The target is a beta/gamma crystallin from Betaproteobacteria, possibly a single domain of a larger protein, and the binder is a 90-residue minibinder.

Target sequence: MHFSPLLLTLTAFAFTSIFTFLPKDAQSETLIPRSMPGDKGKYYLLESMRTGNIVRSLHKRVGIDTVDFTRTETNCKNRQMRVLGSGEGEQDIKESPTPWFDLVPGSSKSDLANFVCKW

Starting binder sequence: MSEKELEEITYEEFLEIVIEKYEEFVEEVEENEEYYDKGAKKFVEKVKELAERVPGSEKVRNIIIQMSFFDYDLPVYIKHLIEVLEEEEQ

Computed backbone of the complex, before any changes:
Amino acid sequence: MHFSPLLLTLTAFAFTSIFTFLPKDAQSETLIPRSMPGDKGKYYLLESMRTGNIVRSLHKRVGIDTVDFTRTETNCKNRQMRVLGSGEGEQDIKESPTPWFDLVPGSSKSDLANFVCKW
Amino acid sequence: MSEKELEEITYEEFLEIVIEKYEEFVEEVEENEEYYDKGAKKFVEKVKELAERVPGSEKVRNIIIQMSFFDYDLPVYIKHLIEVLEEEEQ
Repeated sequence: MHFSPLLLTLTAFAFTSIFTFLPKDAQSETLIPRSMPGDKGKYYLLESMRTGNIVRSLHKRVGIDTVDFTRTETNCKNRQMRVLGSGEGEQDIKESPTPWFDLVPGSSKSDLANFVCKW
Repeated sequence: MSEKELEEITYEEFLEIVIEKYEEFVEEVEENEEYYDKGAKKFVEKVKELAERVPGSEKVRNIIIQMSFFDYDLPVYIKHLIEVLEEEEQ
């Protein structure tokens, strides 16, 4: 017997390794559609997790010469949001929670809420 | 000047100053688009400062709080803020 089960198992490990490399070098990002013109920055949803009516999200804005990361909580039932913190890098987000505030139609925060609450 | 320059301003004074500062920002950005992000933050900081001197509606305060955390939505916030302030004057 010249072929061995060990060779076949090594092939399986190679496939597993390739699969683990598919999560990219770049962070997984989804463009948040904007409902109105104005701000020339692009907004990307990086993470979201829904628990009941609350969606906790991480998003970034890529502007002309700035990048800002913001963590938010969105209450999809009452259409309110609060900011948990922001920073210029994902590892530099300082916790600074705000009160809950109402969403302004056409704003980036309103567009984020529509996106994550699937309104 | 004195500490009294930070005292309460009227609703109308607030609106006039905000519009003036917004027009200054727009002119600067039209000449130099690289200034947009920094100019937007500067403008929102000014509006937030002015808002603390206006005895006013919860609705106006709520909009201004949003502007403080969405520095870059200036056209939408200015339009919406003006509409809210005009409704309260009416």

The target's site includes charged residues such as Arg34, Asp39 and Arg61, a loop running through Phe101 and Val104, and helical Ser108 and Lys109. Every structure and binding effect here is a model's prediction, with nothing measured. Each design mutates the baseline, the best binder so far, and is compared with it.

Problem: What happens when binder aspartate 73, in a loop, is changed to phenylalanine?

Solution: Predicted affinity is much lower. Asp73 forms a salt bridge with target Arg34 and hydrogen bonds with Ser108, despite lying near negative Asp39. Phenylalanine's ring can do neither, which may be why the model cannot place this design reliably.

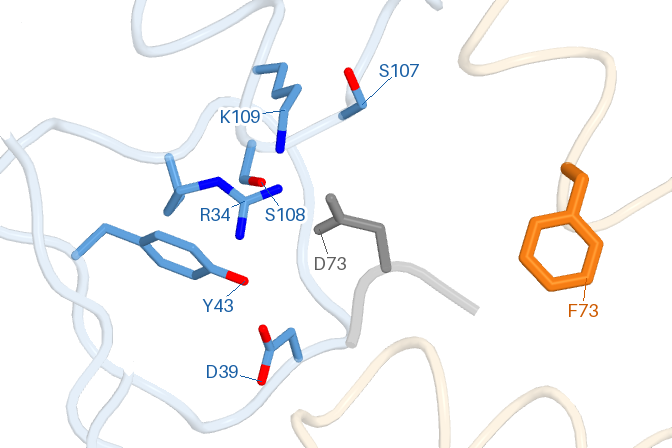
Aspartate 73 to phenylalanine, overlaid on the earlier pose near target Arg34 and Ser108, with the old side chain gray, the new one orange and target residues blue. Here and below, any dashes link polar atoms that lie close in one sampled model; the description keeps to bonds found in a majority of the models.

Problem: How does tyrosine 72 to lysine, in the same loop, fare?

Solution: It lowers predicted affinity and leaves the pose uncertain. Tyr72 rests against target Asp39 and Arg61 and hydrogen bonds to Asp68. Lysine gives up the ring and could be repelled by Arg61.

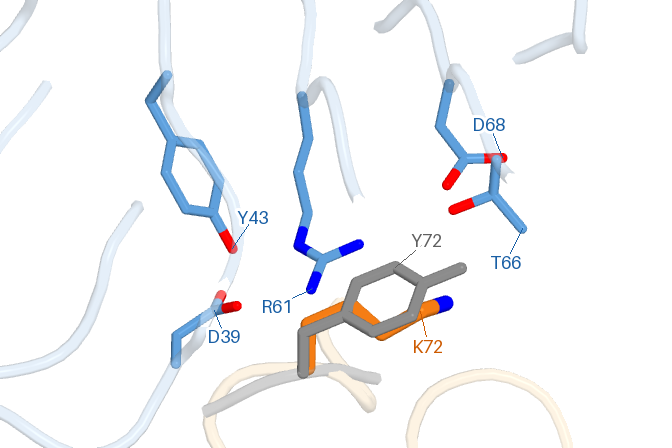
Tyrosine 72 to lysine, with target Asp39, Arg61 and Asp68.

Problem: What follows from tyrosine 77 to arginine, in helix 4?

Solution: Predicted affinity is lower. Tyr77 lies against target Val104 and Ser107, an uncharged surface that probably suits a ring better than a charge. No dependable pose emerges with arginine.

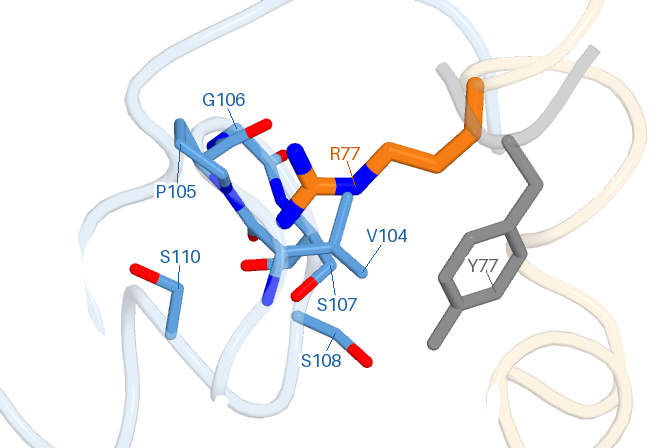
Tyrosine 77 to arginine, overlaid on the earlier pose near target Val104 and Ser107.

Problem: Consider glutamine 66 to lysine, in helix 3, with tyrosine 72 to glutamine. What results?

Solution: The pair has lower predicted affinity and no clear pose. In the baseline, Gln66 touches target Phe101 and Val104 and hydrogen bonds to the backbone of Asp102. Disturbing these contacts, those of Tyr72, or both could be responsible.

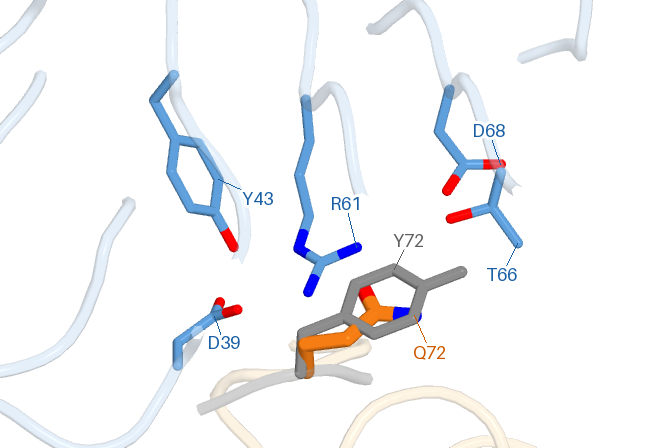
Tyrosine 72 to glutamine, with target Asp39, Arg61 and Asp68.

Problem: What about asparagine 62 to glutamine, in helix 3, with tyrosine 72 to glutamate?

Solution: Predicted affinity is about the same, so the baseline stays. Glu72 loses the hydrogen bond to target Asp68 and sits near like-charged Asp39, but forms a salt bridge with Arg61. Binder Gln62 reaches target Phe101, which asparagine only grazes, and binder Ile65 meets target Thr98 and Pro99. Gains and losses may cancel.

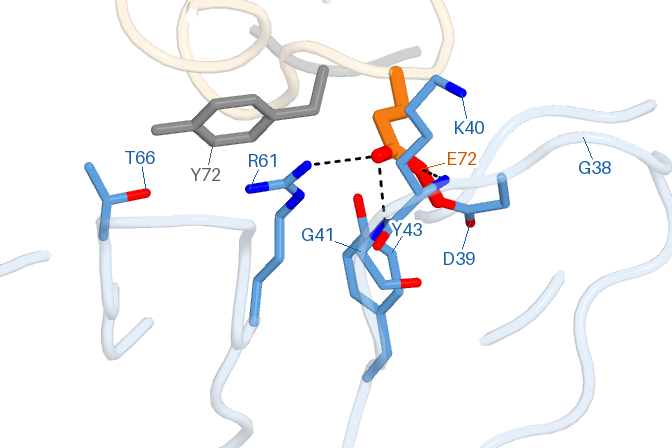
Tyrosine 72 to glutamate, with target Asp39 and Arg61.

Problem: How does the loop mutation aspartate 73 to leucine compare?

Solution: Predicted affinity falls steeply, and the pose is unresolved. Leucine is closer to aspartate in size than phenylalanine is, suggesting that the trouble with both is lost polar bonding to target Arg34 and Ser108.

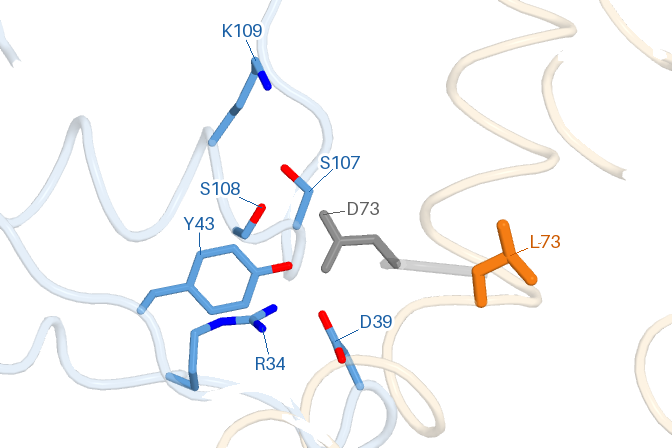
Aspartate 73 to leucine, overlaid on the earlier pose near target Arg34 and Ser108.

Problem: What does glutamine 66 to tyrosine do alongside tyrosine 72 to asparagine?

Solution: Together they give lower predicted affinity, without a trustworthy pose. A bulky ring replaces the amide that bonds to target Asp102, and a short amide replaces the ring against Arg61. Their effects cannot be separated.

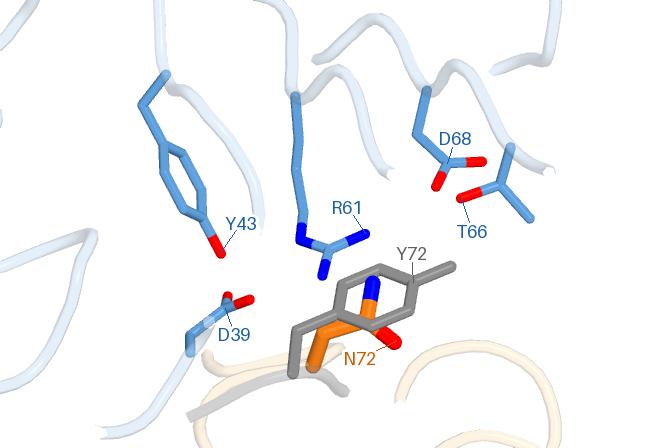
Tyrosine 72 to asparagine, with target Asp39, Arg61 and Asp68.

Problem: What is the effect of aspartate 37 to leucine, in helix 2?

Solution: Predicted affinity barely moves, and the mutation is not kept. Asp37 pairs with target Arg61 and hydrogen bonds to the backbone from Ile64 to Thr66, whereas Leu37 has no lasting contact. Bonds to target Asp68 also go. A new salt bridge between binder Asp71 and target Lys109 may compensate, as may removing a negative charge near target Asp65.

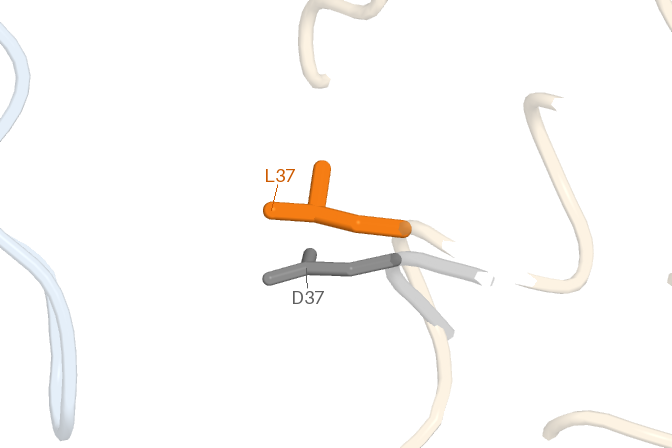
Aspartate 37 to leucine, with the old binder overlaid on the new pose.

Problem: How does asparagine 62 to serine fare with phenylalanine 69 to methionine, in the loop after helix 3?

Solution: Predicted affinity is higher, and this design becomes the baseline. Ser62 still only brushes target Phe101. Met69 retains the contact with target Thr98 but not those with Val83 and Lys109. Binder Phe70 now reaches target Val83 and Phe101, and binder Tyr72 meets target Tyr43, while binder Asp37 loses some bonds. The loop may fit better, but neither mutation can be credited alone.

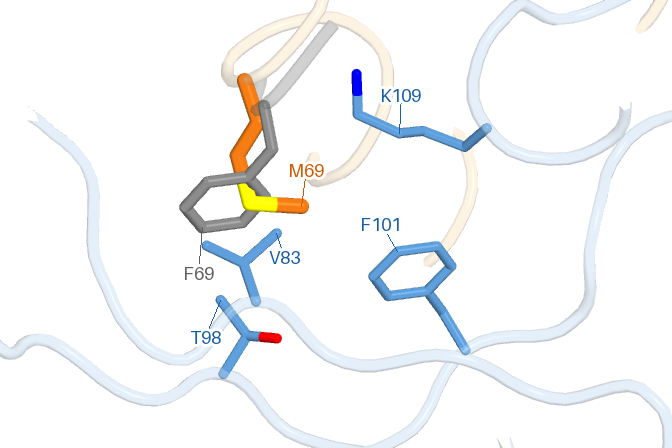
Phenylalanine 69 to methionine, with target Val83, Thr98 and Lys109.

Problem: What comes of leucine 15 to lysine, in helix 1?

Solution: This raises predicted affinity and is carried forward. Neither side chain makes steady contact with the target, so direct contacts do not explain it. The pose shifts, bringing binder Tyr36 against target Asp39 and Lys40 and taking binder Phe70 off target Val83, Phe101 and Lys109.

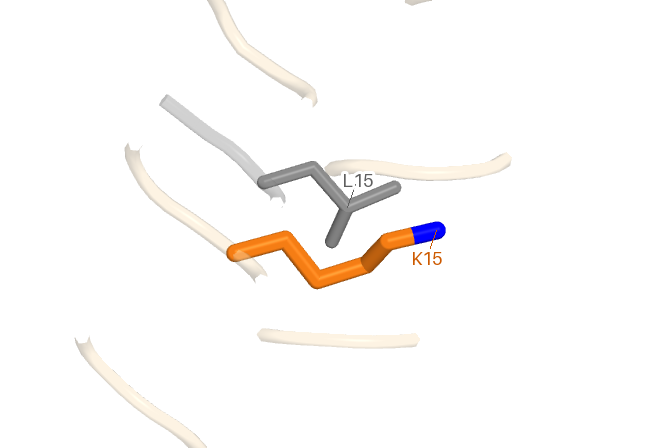
Leucine 15 to lysine, with no target residue near enough to draw.

Problem: Take glutamate 34 to isoleucine, in helix 2, with valine 76 to isoleucine, in helix 4. What changes?

Solution: Predicted affinity is essentially level, and the baseline stands. Position 34 loses its faint contact with target Ile64 and Asp65, while the larger Ile76 adds target Met36 to Gly106 and Ser107. In a shifted pose, binder Phe70 regains its contacts, perhaps offsetting losses at binder Tyr36 and Asp37.

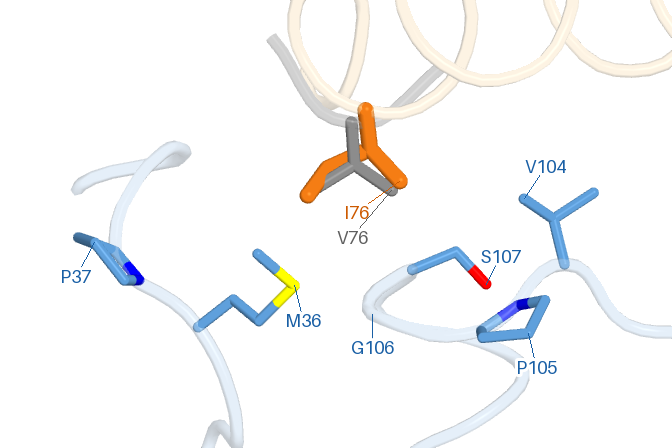
Valine 76 to isoleucine, with target Met36, Gly106 and Ser107.

Problem: What results from tyrosine 36 to leucine, in helix 2, with glutamine 66 to glycine?

Solution: Predicted affinity is far lower, and the binder cannot be placed with confidence. The design loses both the ring against target Asp39 and Lys40 and the side chain against Phe101. Glycine may also loosen helix 3, though either mutation could be the cause.

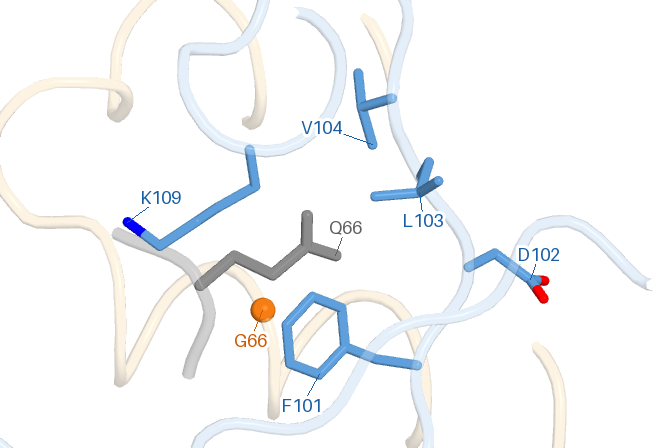
Glutamine 66 to glycine, with target Phe101, Asp102 and Lys109.

Problem: What does glutamine 66 to glutamate do by itself?

Solution: It sharply lowers predicted affinity. Glu66 still touches target Phe101, but the hydrogen bonds to Asp102 and Lys109 disappear, as do some contacts of binder Phe70 and Tyr72. Glutamate has glutamine's shape but cannot donate a side-chain hydrogen bond, so the amide's bond to the Asp102 backbone probably matters.

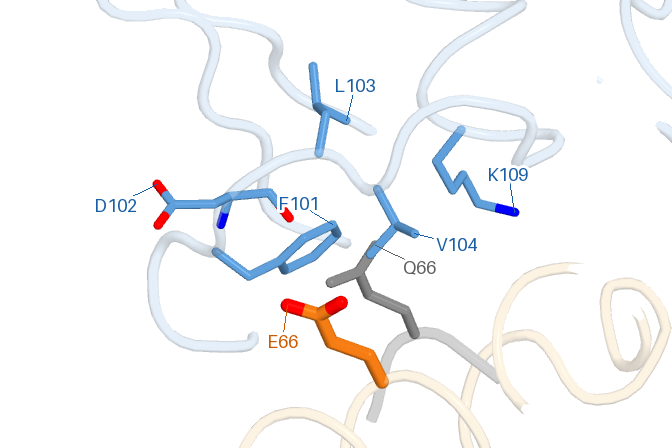
Glutamine 66 to glutamate, with target Phe101, Asp102 and Lys109.

Problem: How does the loop mutation methionine 69 to serine perform?

Solution: Predicted affinity is much higher, making this the new baseline. In the current pose, Met69 touches target Val83 and Thr98 and bonds through its backbone to Lys109. Ser69 gives up Thr98, keeps the rest, and adds a side-chain hydrogen bond to Lys109. Binder Tyr36 also gains a bond to the backbone of target Lys40. A small hydroxyl seems to suit this spot better than hydrophobic bulk.

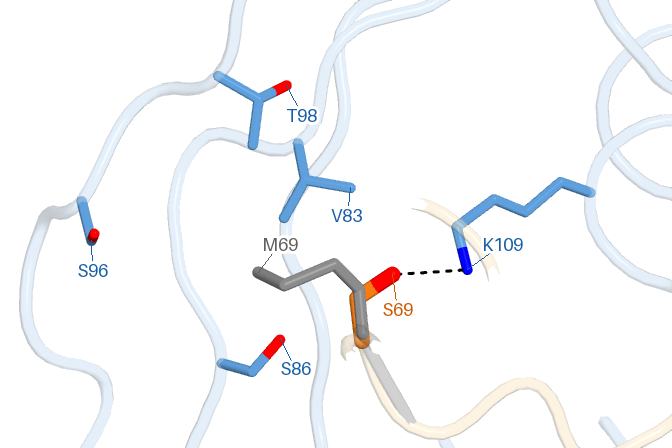
Methionine 69 to serine, with target Val83, Thr98 and Lys109.

Problem: What happens with proline 75 to glutamine, in helix 4?

Solution: Predicted affinity hardly changes, so proline stays. Pro75 rests on target Gly38 and Gln75 has no persistent contact, suggesting that this touch contributes little.

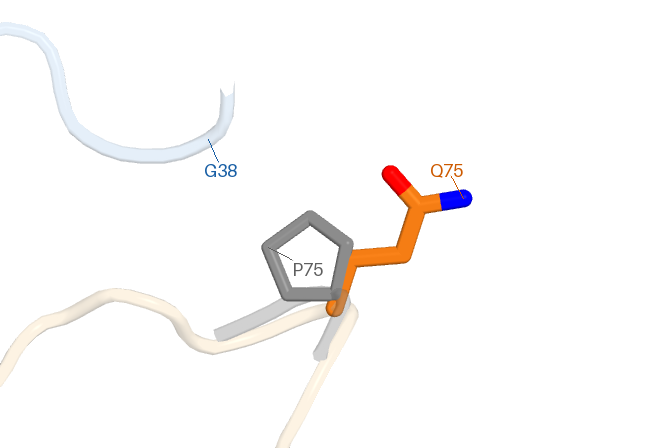
Proline 75 to glutamine, with target Gly38.

Problem: How does aspartate 37 to asparagine, in helix 2, compare?

Solution: The design has lower predicted affinity. Asn37 only skims target Thr66, losing the Arg61 salt bridge and the backbone bonds. As the pose shifts, binder Glu33 takes over Arg61, but binder Tyr36 leaves target Asp39 and Lys40. Since leucine is tolerated in an earlier baseline, aspartate's value may depend on the surrounding interface.

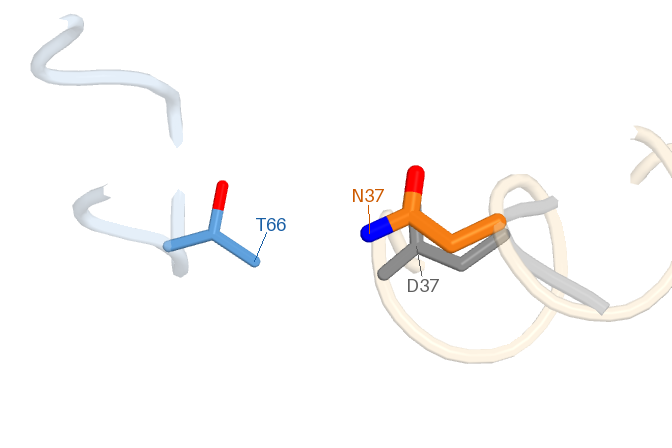
Aspartate 37 to asparagine near target Thr66, with the old binder overlaid on the new pose.

Problem: What is the effect of glutamine 66 to histidine with tyrosine 72 to histidine?

Solution: Predicted affinity drops greatly, and no reliable pose is found. Gln66 bonds to target Asp102, while Tyr72 now leans on target Arg61 and bonds through its backbone to Tyr43. Histidine may fit poorly at either position or both.

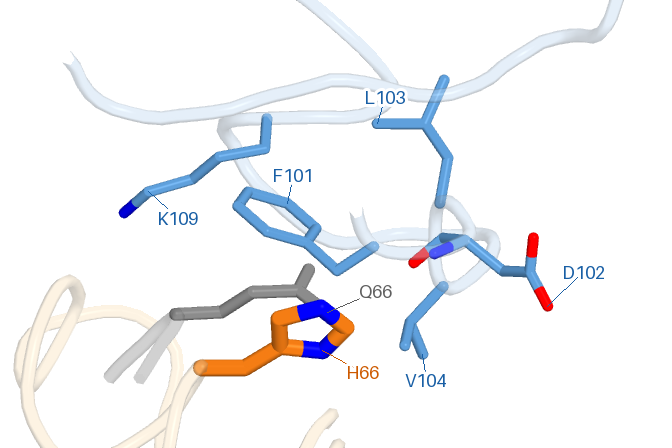
Glutamine 66 to histidine, with target Phe101, Asp102 and Lys109.

The best design carries leucine 15 to lysine, asparagine 62 to serine and, by way of methionine, phenylalanine 69 to serine. Its predicted affinity is much higher than the starting binder's, and its interface is modelled with confidence.

Final binder sequence: MSEKELEEITYEEFKEIVIEKYEEFVEEVEENEEYYDKGAKKFVEKVKELAERVPGSEKVRSIIIQMSSFDYDLPVYIKHLIEVLEEEEQ

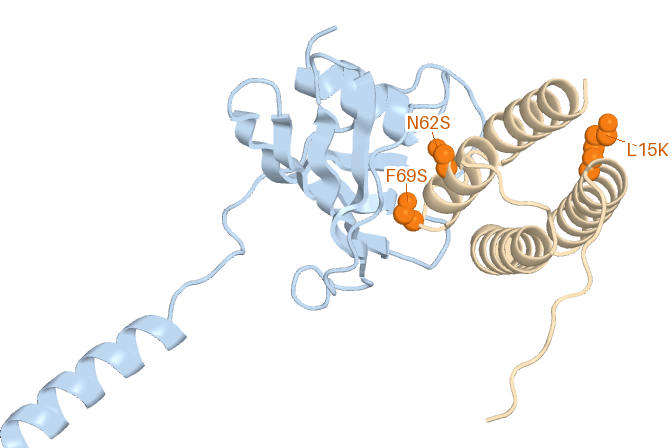
The final complex, with the target pale blue, the binder pale orange and side chains that differ from the start as orange spheres.

Against this target, the predictions favor well-placed polar groups. Binder position 73 calls for aspartate facing target Arg34 and Ser108, position 66 for glutamine at the backbone of target Asp102, and position 69 for a small hydroxyl beside target Lys109, which binder Asp71 also engages. Binder Asp37 suits target Arg61 and the neighboring backbone in the final pose. Around these, binder Tyr36 covers target Asp39 and Lys40, binder Tyr72 lies on target Arg61, and binder Tyr77 meets target Val104. Lys15 helps for unclear reasons, while position 75 appears tolerant.

The predictions disfavor hydrophobic residues at binder position 73, lysine at 72, arginine at 77, asparagine at 37 and glutamate at 66. Every design that replaces Gln66 has lower predicted affinity, although only glutamate is tested alone.